Client: The target is an ABM domain-containing protein: MYVIVWEYEVRAGAAAAFERLYGADGGWAALFRRHPGYLGTELLGDAQAPGRYLTIDRWRSPAEYQACLAAARADYATLDAEGDALTLHERCLGRFRAPD

The starting nanobody, numbered sequentially along its chain, is: QLQLQESGPGLVKPSETLSLTCTVSGGKVNSRGGFWGWIRQPPGKGLEWIGHIDAFGTTKYNPSLENRVTISVDTSKNQFSLKLSSVTAADTAVYYCARSYDEEELRSASYVDYRGQGTLVTVSS

Consultant: All structures and binding changes here are computed rather than measured, reflecting how a prediction rates each mutant's interface.

Client: How does the binder mutant Y101V compare with the starting design: better, worse or tied?

Consultant: Far worse, by prediction. In the binder's CDR3 loop, Tyr101 lies against the target's helical residues Leu69, Arg73, Tyr76 and Ala77 and hydrogen-bonds to Asp80. Valine lacks both the broad ring and the hydroxyl, which may be why the mutant cannot be placed reliably on the target.

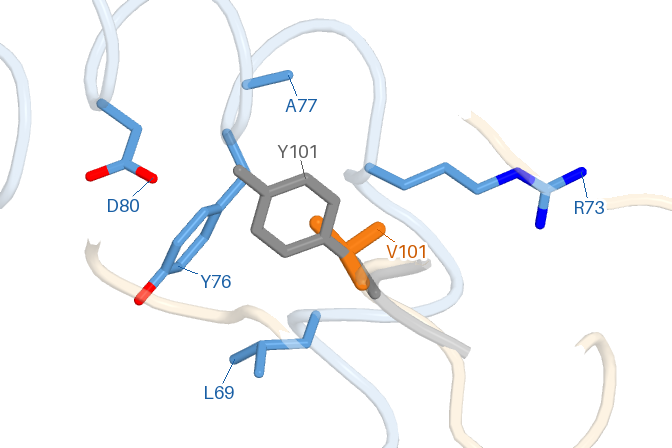
Y101V laid onto the starting pose, with the old side chain gray, the new one orange, and target Leu69, Arg73, Tyr76, Ala77 and Asp80 blue. Dashes in these pictures mark polar contacts in a single prediction; the description keeps to bonds found in a majority of the models.

Client: Would the binder hold on more firmly with Y101D?

Consultant: No, the predicted hold is far weaker, again with no dependable binding arrangement. Aspartate would put a negative charge near target Asp80, but since neutral valine also fails, losing tyrosine's contacts is the likelier shared cause.

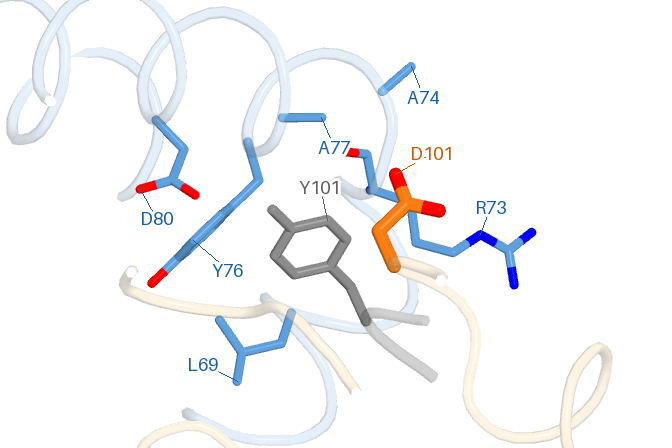
Y101D beside target Leu69, Arg73, Tyr76 and Asp80.

Client: Is A55E worse at binding than the starting design?

Consultant: No, it is predicted to be better. Binder Ala55, in CDR2, rests on target Trp6. Glutamate keeps that contact and adds packing and a hydrogen bond with target Tyr65, so its reach and polar tip probably help, although binder Phe56 leaves Trp6. This mutant becomes the parent for subsequent replacements.

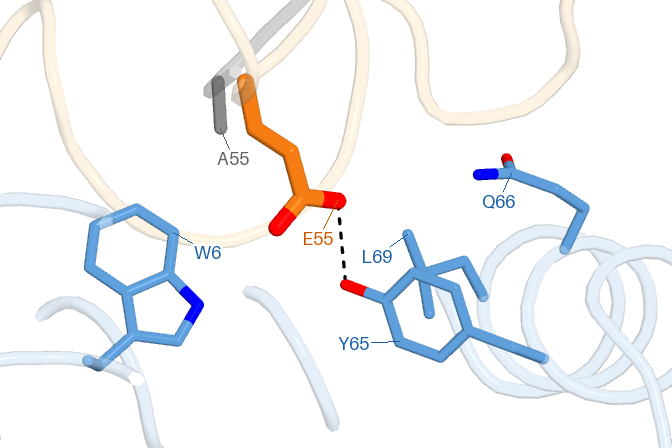
A55E beside target Trp6, Tyr65, Gln66 and Leu69.

Client: Does E55G reduce binding?

Consultant: Yes, predicted binding falls sharply. Glycine only grazes target Trp6 and Cys92, and the hydrogen bond to Tyr65 disappears. Binder Phe56 picks up contacts with Trp6 and Tyr65, apparently without making up for the missing side chain. Glu55 stays.

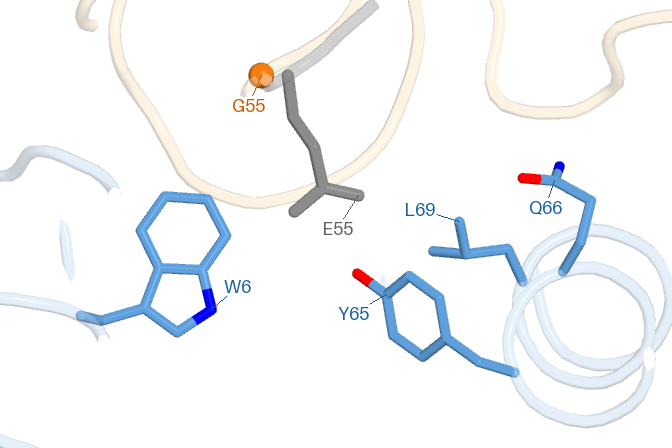
E55G beside target Trp6, Tyr65, Gln66 and Leu69.

Client: Is F56V with E105D better, worse or a tie?

Consultant: Worse than the parent, as modelled. Binder Phe56 covers Ile4, Cys92 and Arg95 on the target's strands, whereas valine misses Ile4, and binder Glu55 stops packing against target Tyr65. Either acid at binder position 105 pairs with target Arg73. That points toward the lost ring, though this pair cannot separate the two effects.

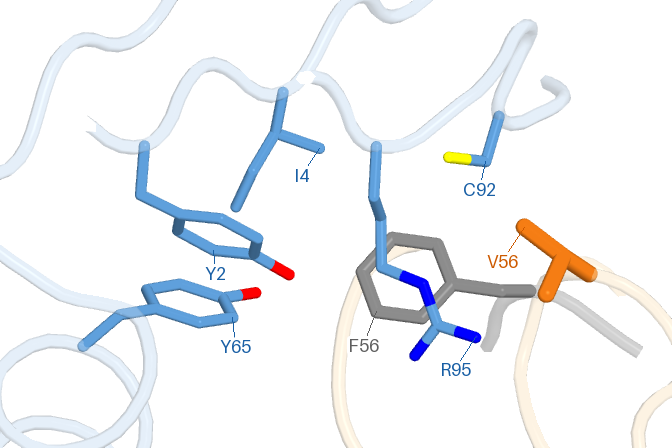
F56V beside target Ile4, Tyr65, Cys92 and Arg95.

Client: Would D54N give a firmer grip?

Consultant: No, a much looser one is predicted. At binder position 54, aspartate and asparagine both merely brush target Arg95. The negative charge may matter, but the contacts do not explain so large a drop.

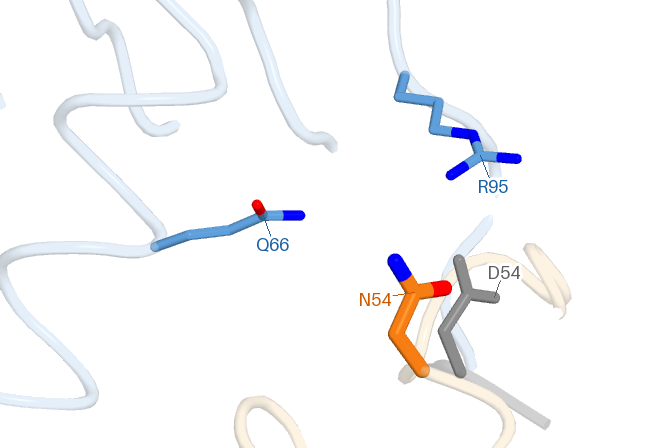
D54N near target Gln66 and Arg95.

Client: Is the mutant with F35Y and Y111N a poorer binder than the parent?

Consultant: No, the two are predicted to be about equivalent. The hydroxyl of binder Tyr35 turns a faint contact with target Gln66 into a hydrogen bond, while Asn111 gives up tyrosine's packing against target Arg73. The effects may cancel, or both may be small. Neither replacement is kept.

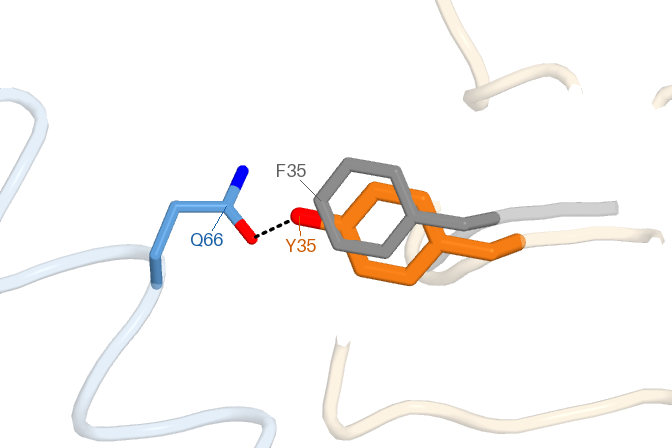
F35Y beside target Gln66.

Client: Does K28S weaken binding?

Consultant: Yes, in the prediction it does. Binder Lys28, in CDR1, lies against target Asp84 and Glu90 and hydrogen-bonds to Thr87 and to the backbones of Asp84 and Thr87. Serine, presumably too short for that network, retains only the bond from its own backbone to Asp84. Binder Asn30 also loses its bond to the Glu90 backbone.

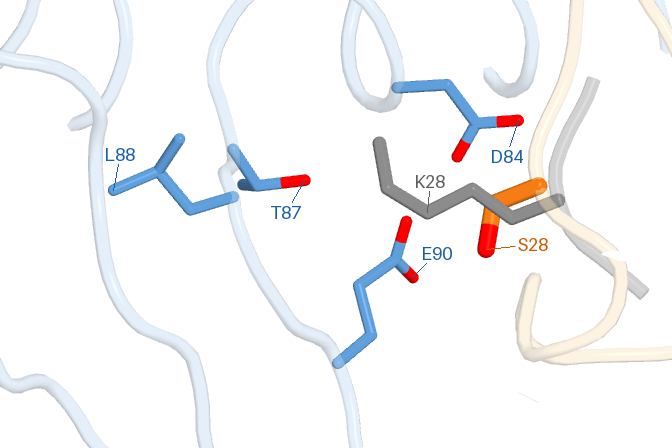
K28S beside target Asp84, Thr87, Leu88 and Glu90.

Client: And K28S together with Y111S: better, worse or tied?

Consultant: Predicted worse than the parent. The same CDR1 contacts vanish, and binder Ser111 has no lasting contact where tyrosine leans on target Arg73. K28S is already harmful alone, so this says little about position 111.

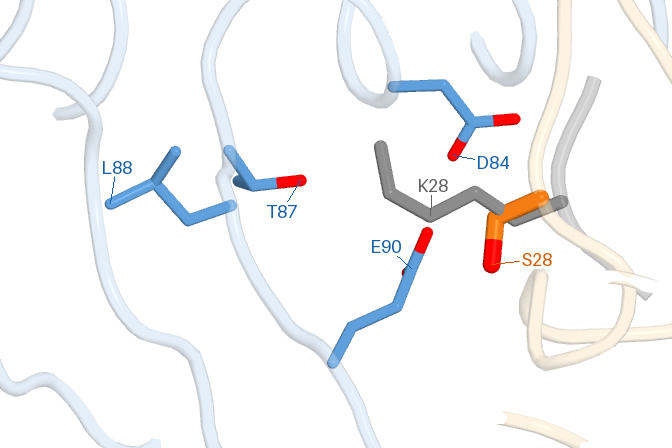
K28S in the double mutant, beside target Asp84, Thr87, Leu88 and Glu90.

Client: Would E55F hold the target more tightly?

Consultant: No, less tightly, according to the prediction. Phenylalanine spreads across target Ile4, Trp6, Tyr65, Cys92 and Arg95, but cannot form glutamate's hydrogen bond to Tyr65, and binder Phe56 loses Ile4. Since glutamate also outranks alanine and glycine, a well-placed polar group seems to count for more here than extra hydrophobic surface.

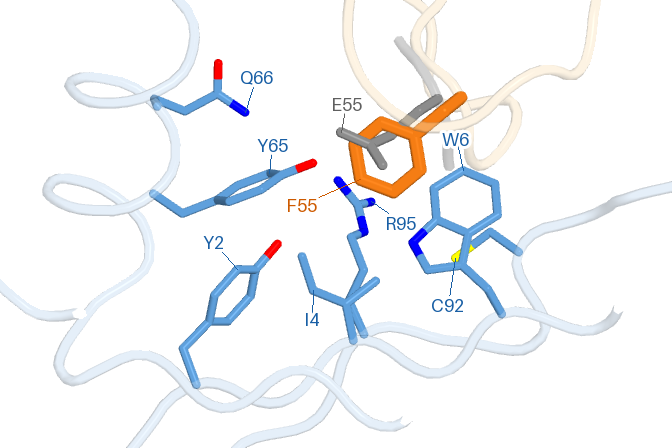
E55F among target Ile4, Trp6, Tyr65, Cys92 and Arg95.

Client: Is R99K worse than the parent?

Consultant: No, its computed binding is about the same. Binder Arg99 makes only marginal contact with target Asp80 in this parent, while lysine forms a salt bridge to it. Either positive side chain appears acceptable, and Arg99 remains.

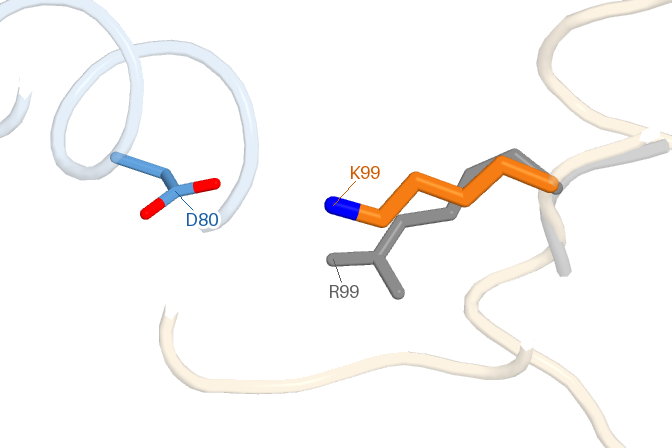
R99K beside target Asp80.

Client: Does R32W reduce binding?

Consultant: Yes, the predicted loss is large. Binder Arg32 nestles against target Trp6 and Trp28, hydrogen-bonds to Tyr8 and forms a salt bridge with Asp57, while its backbone bonds to Tyr76. Arginine's flat, positive tip suits aromatic surroundings with an acid nearby. Tryptophan is bulky and uncharged, and the mutant finds no convincing placement.

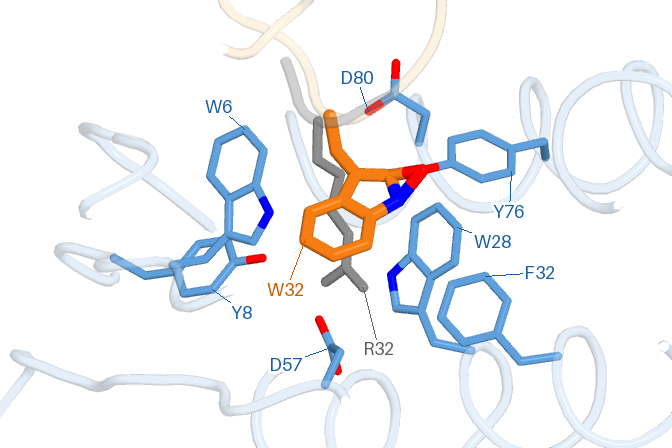
R32W among target Trp6, Tyr8, Trp28, Asp57 and Tyr76.

Client: How would you tag S31R with R32Y: better, worse or tie?

Consultant: Far worse in the prediction, with a complex too uncertain to read contacts from. The pair replaces both binder Ser31, which hydrogen-bonds to target Asp80, and binder Arg32. Given R32W, losing that arginine could be enough, but S31R may contribute.

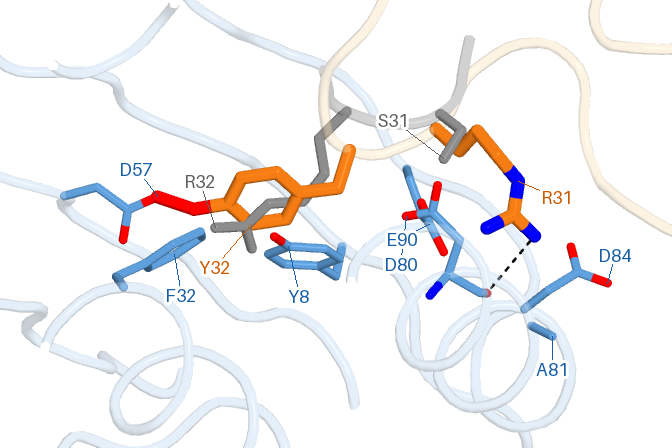
S31R and R32Y near target Tyr8, Asp57, Asp80 and Glu90.

Client: With S31T and E105D, would the binder hold on more firmly?

Consultant: Yes, it is expected to. Binder Thr31 keeps serine's hydrogen bond to target Asp80 and adds one to Glu90, while binder Asp105 preserves the salt bridge to target Arg73. Binder Lys28 now pairs its charge with target Asp84 and touches Leu88. The new contacts cluster in CDR1, but neither replacement is tested alone, so neither gets sole credit. Both join Glu55 in the new parent.

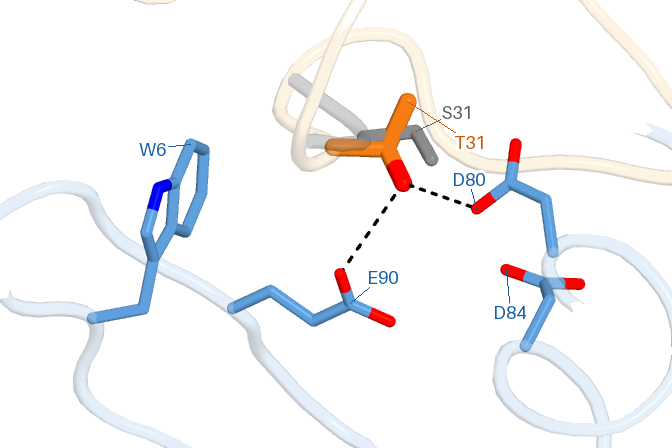
S31T beside target Trp6, Asp80, Asp84 and Glu90.

Client: Is K28S with N30G worse than this parent?

Consultant: Yes, it is predicted to bind far more weakly. Binder Lys28's network across target Asp84, Thr87, Leu88 and Glu90 shrinks to a glancing contact with Asp84. Binder Gly30 lacks asparagine's hydrogen bond to the Glu90 backbone and may also loosen the loop.

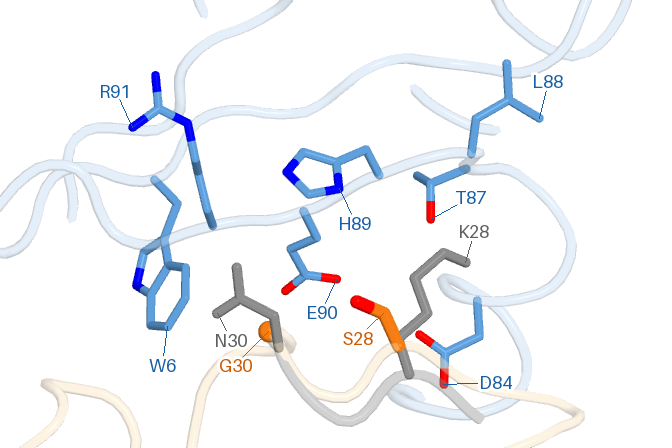
K28S and N30G near target Asp84, Thr87, Leu88 and Glu90.

Client: Does G34M lower affinity?

Consultant: Yes, predicted affinity drops steeply, and no trustworthy docking emerges. Binder Gly34 scarcely meets target Leu69, so lost contacts explain little. Methionine may not fit there, or the loop may need a backbone shape that favors glycine.

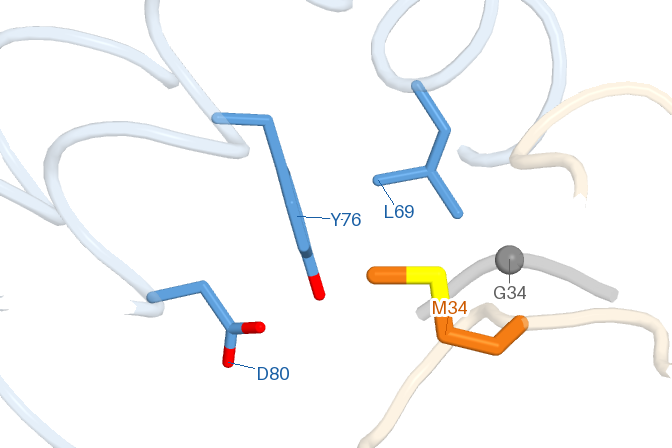
G34M near target Leu69, Tyr76 and Asp80.

Client: Better, worse or tied for K28W with R32I?

Consultant: Far worse, as computed, and the binder's position becomes uncertain. Two hydrophobic side chains cannot reproduce the salt bridges from binder Lys28 to target Asp84 and from binder Arg32 to target Asp57. Both positions are sensitive on their own, so either replacement could be responsible.

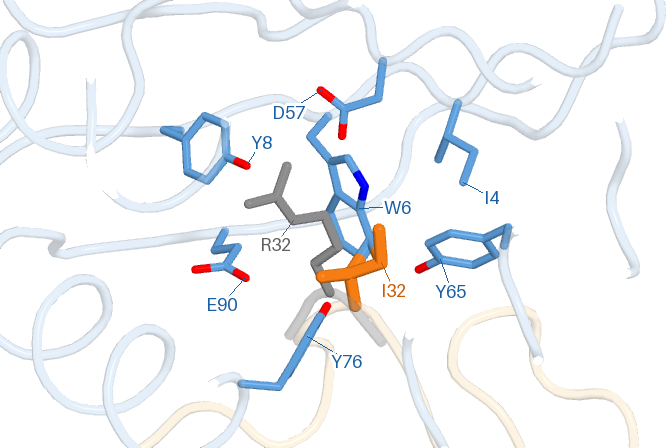
R32I among target Trp6, Tyr8, Asp57 and Tyr76.

Client: Would G27K tighten the hold?

Consultant: No, the modelled hold is about as firm as before. Binder Gly27 just skims target Asp84, whereas lysine forms a salt bridge with target Asp80. The cost of ordering and desolvating a flexible lysine may offset that gain. The parent keeps glycine.

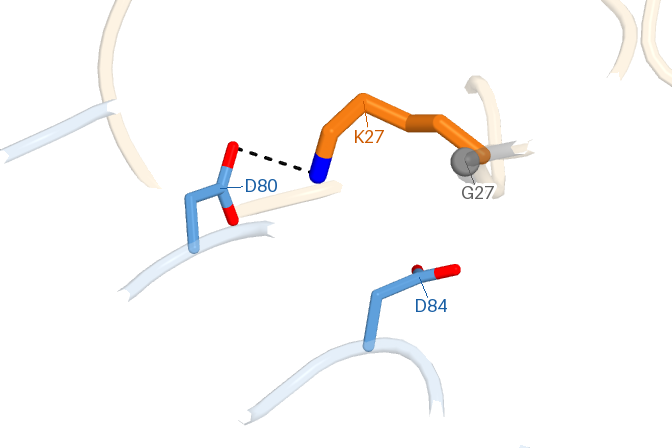
G27K near target Asp80 and Asp84.

Client: Is T58D worse at binding than the parent?

Consultant: No, it is predicted to be better, and it is kept. Binder Thr58 hydrogen-bonds to target Arg95, and aspartate makes that a salt bridge, a charge match that plausibly explains the gain. Elsewhere, binder Thr31 gains a hydrogen bond to target Asp84 and binder Tyr101 a backbone bond to target Ala70, though binder Lys28 loses its salt bridge.

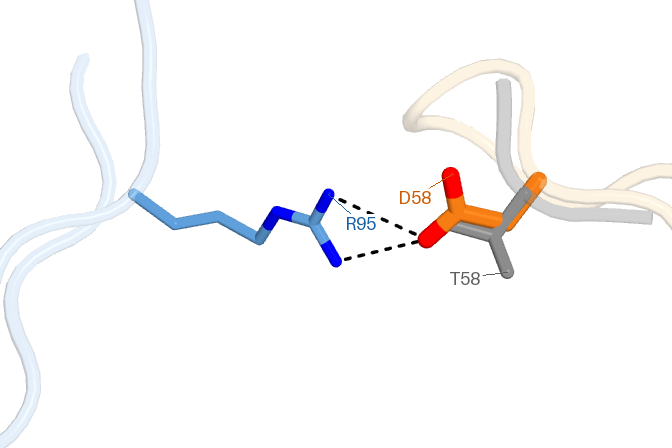
T58D beside target Arg95.

Client: Which design ranks highest overall?

Consultant: The one carrying S31T, A55E, T58D and E105D, which is predicted to bind far better than the start, with a confidently modelled interface: QLQLQESGPGLVKPSETLSLTCTVSGGKVNTRGGFWGWIRQPPGKGLEWIGHIDEFGDTKYNPSLENRVTISVDTSKNQFSLKLSSVTAADTAVYYCARSYDEEDLRSASYVDYRGQGTLVTVSS

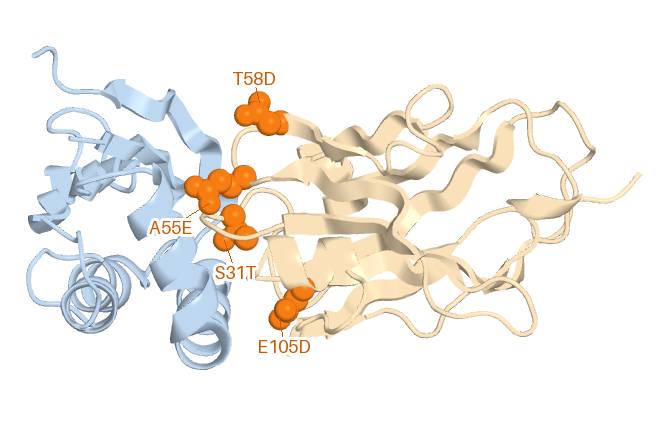
The whole final complex, with the target pale blue, the binder pale orange, and side chains that differ from the start as orange spheres.

Client: So what does this target want from a binder?

Consultant: The predictions favor two anchors: arginine at binder position 32, among the target's aromatic rings and paired with its Asp57, and tyrosine at 101, against the target helix bearing Arg73 and Tyr76. In CDR1 they favor a long lysine at 28 and small polar residues, Asn30 and Thr31, facing the target's acidic stretch from Asp80 to Glu90, with glycine at 34.

In CDR2 they favor glutamate at 55 for target Tyr65, phenylalanine at 56 over the strands, and aspartates at 54 and 58 near target Arg95. In CDR3, acids at 102, 105 and 113 pair with target Arg73. Binder positions 27, 35, 99 and 111 look more tolerant, at least of the replacements that tie.

They argue against shrinking binder Tyr101 or Lys28, trading Arg32 for a hydrophobic residue, adding bulk at 34, or removing the acids at 54 and 55. Extra contacts alone do not ensure better predicted binding, especially when they cost a well-placed hydrogen bond.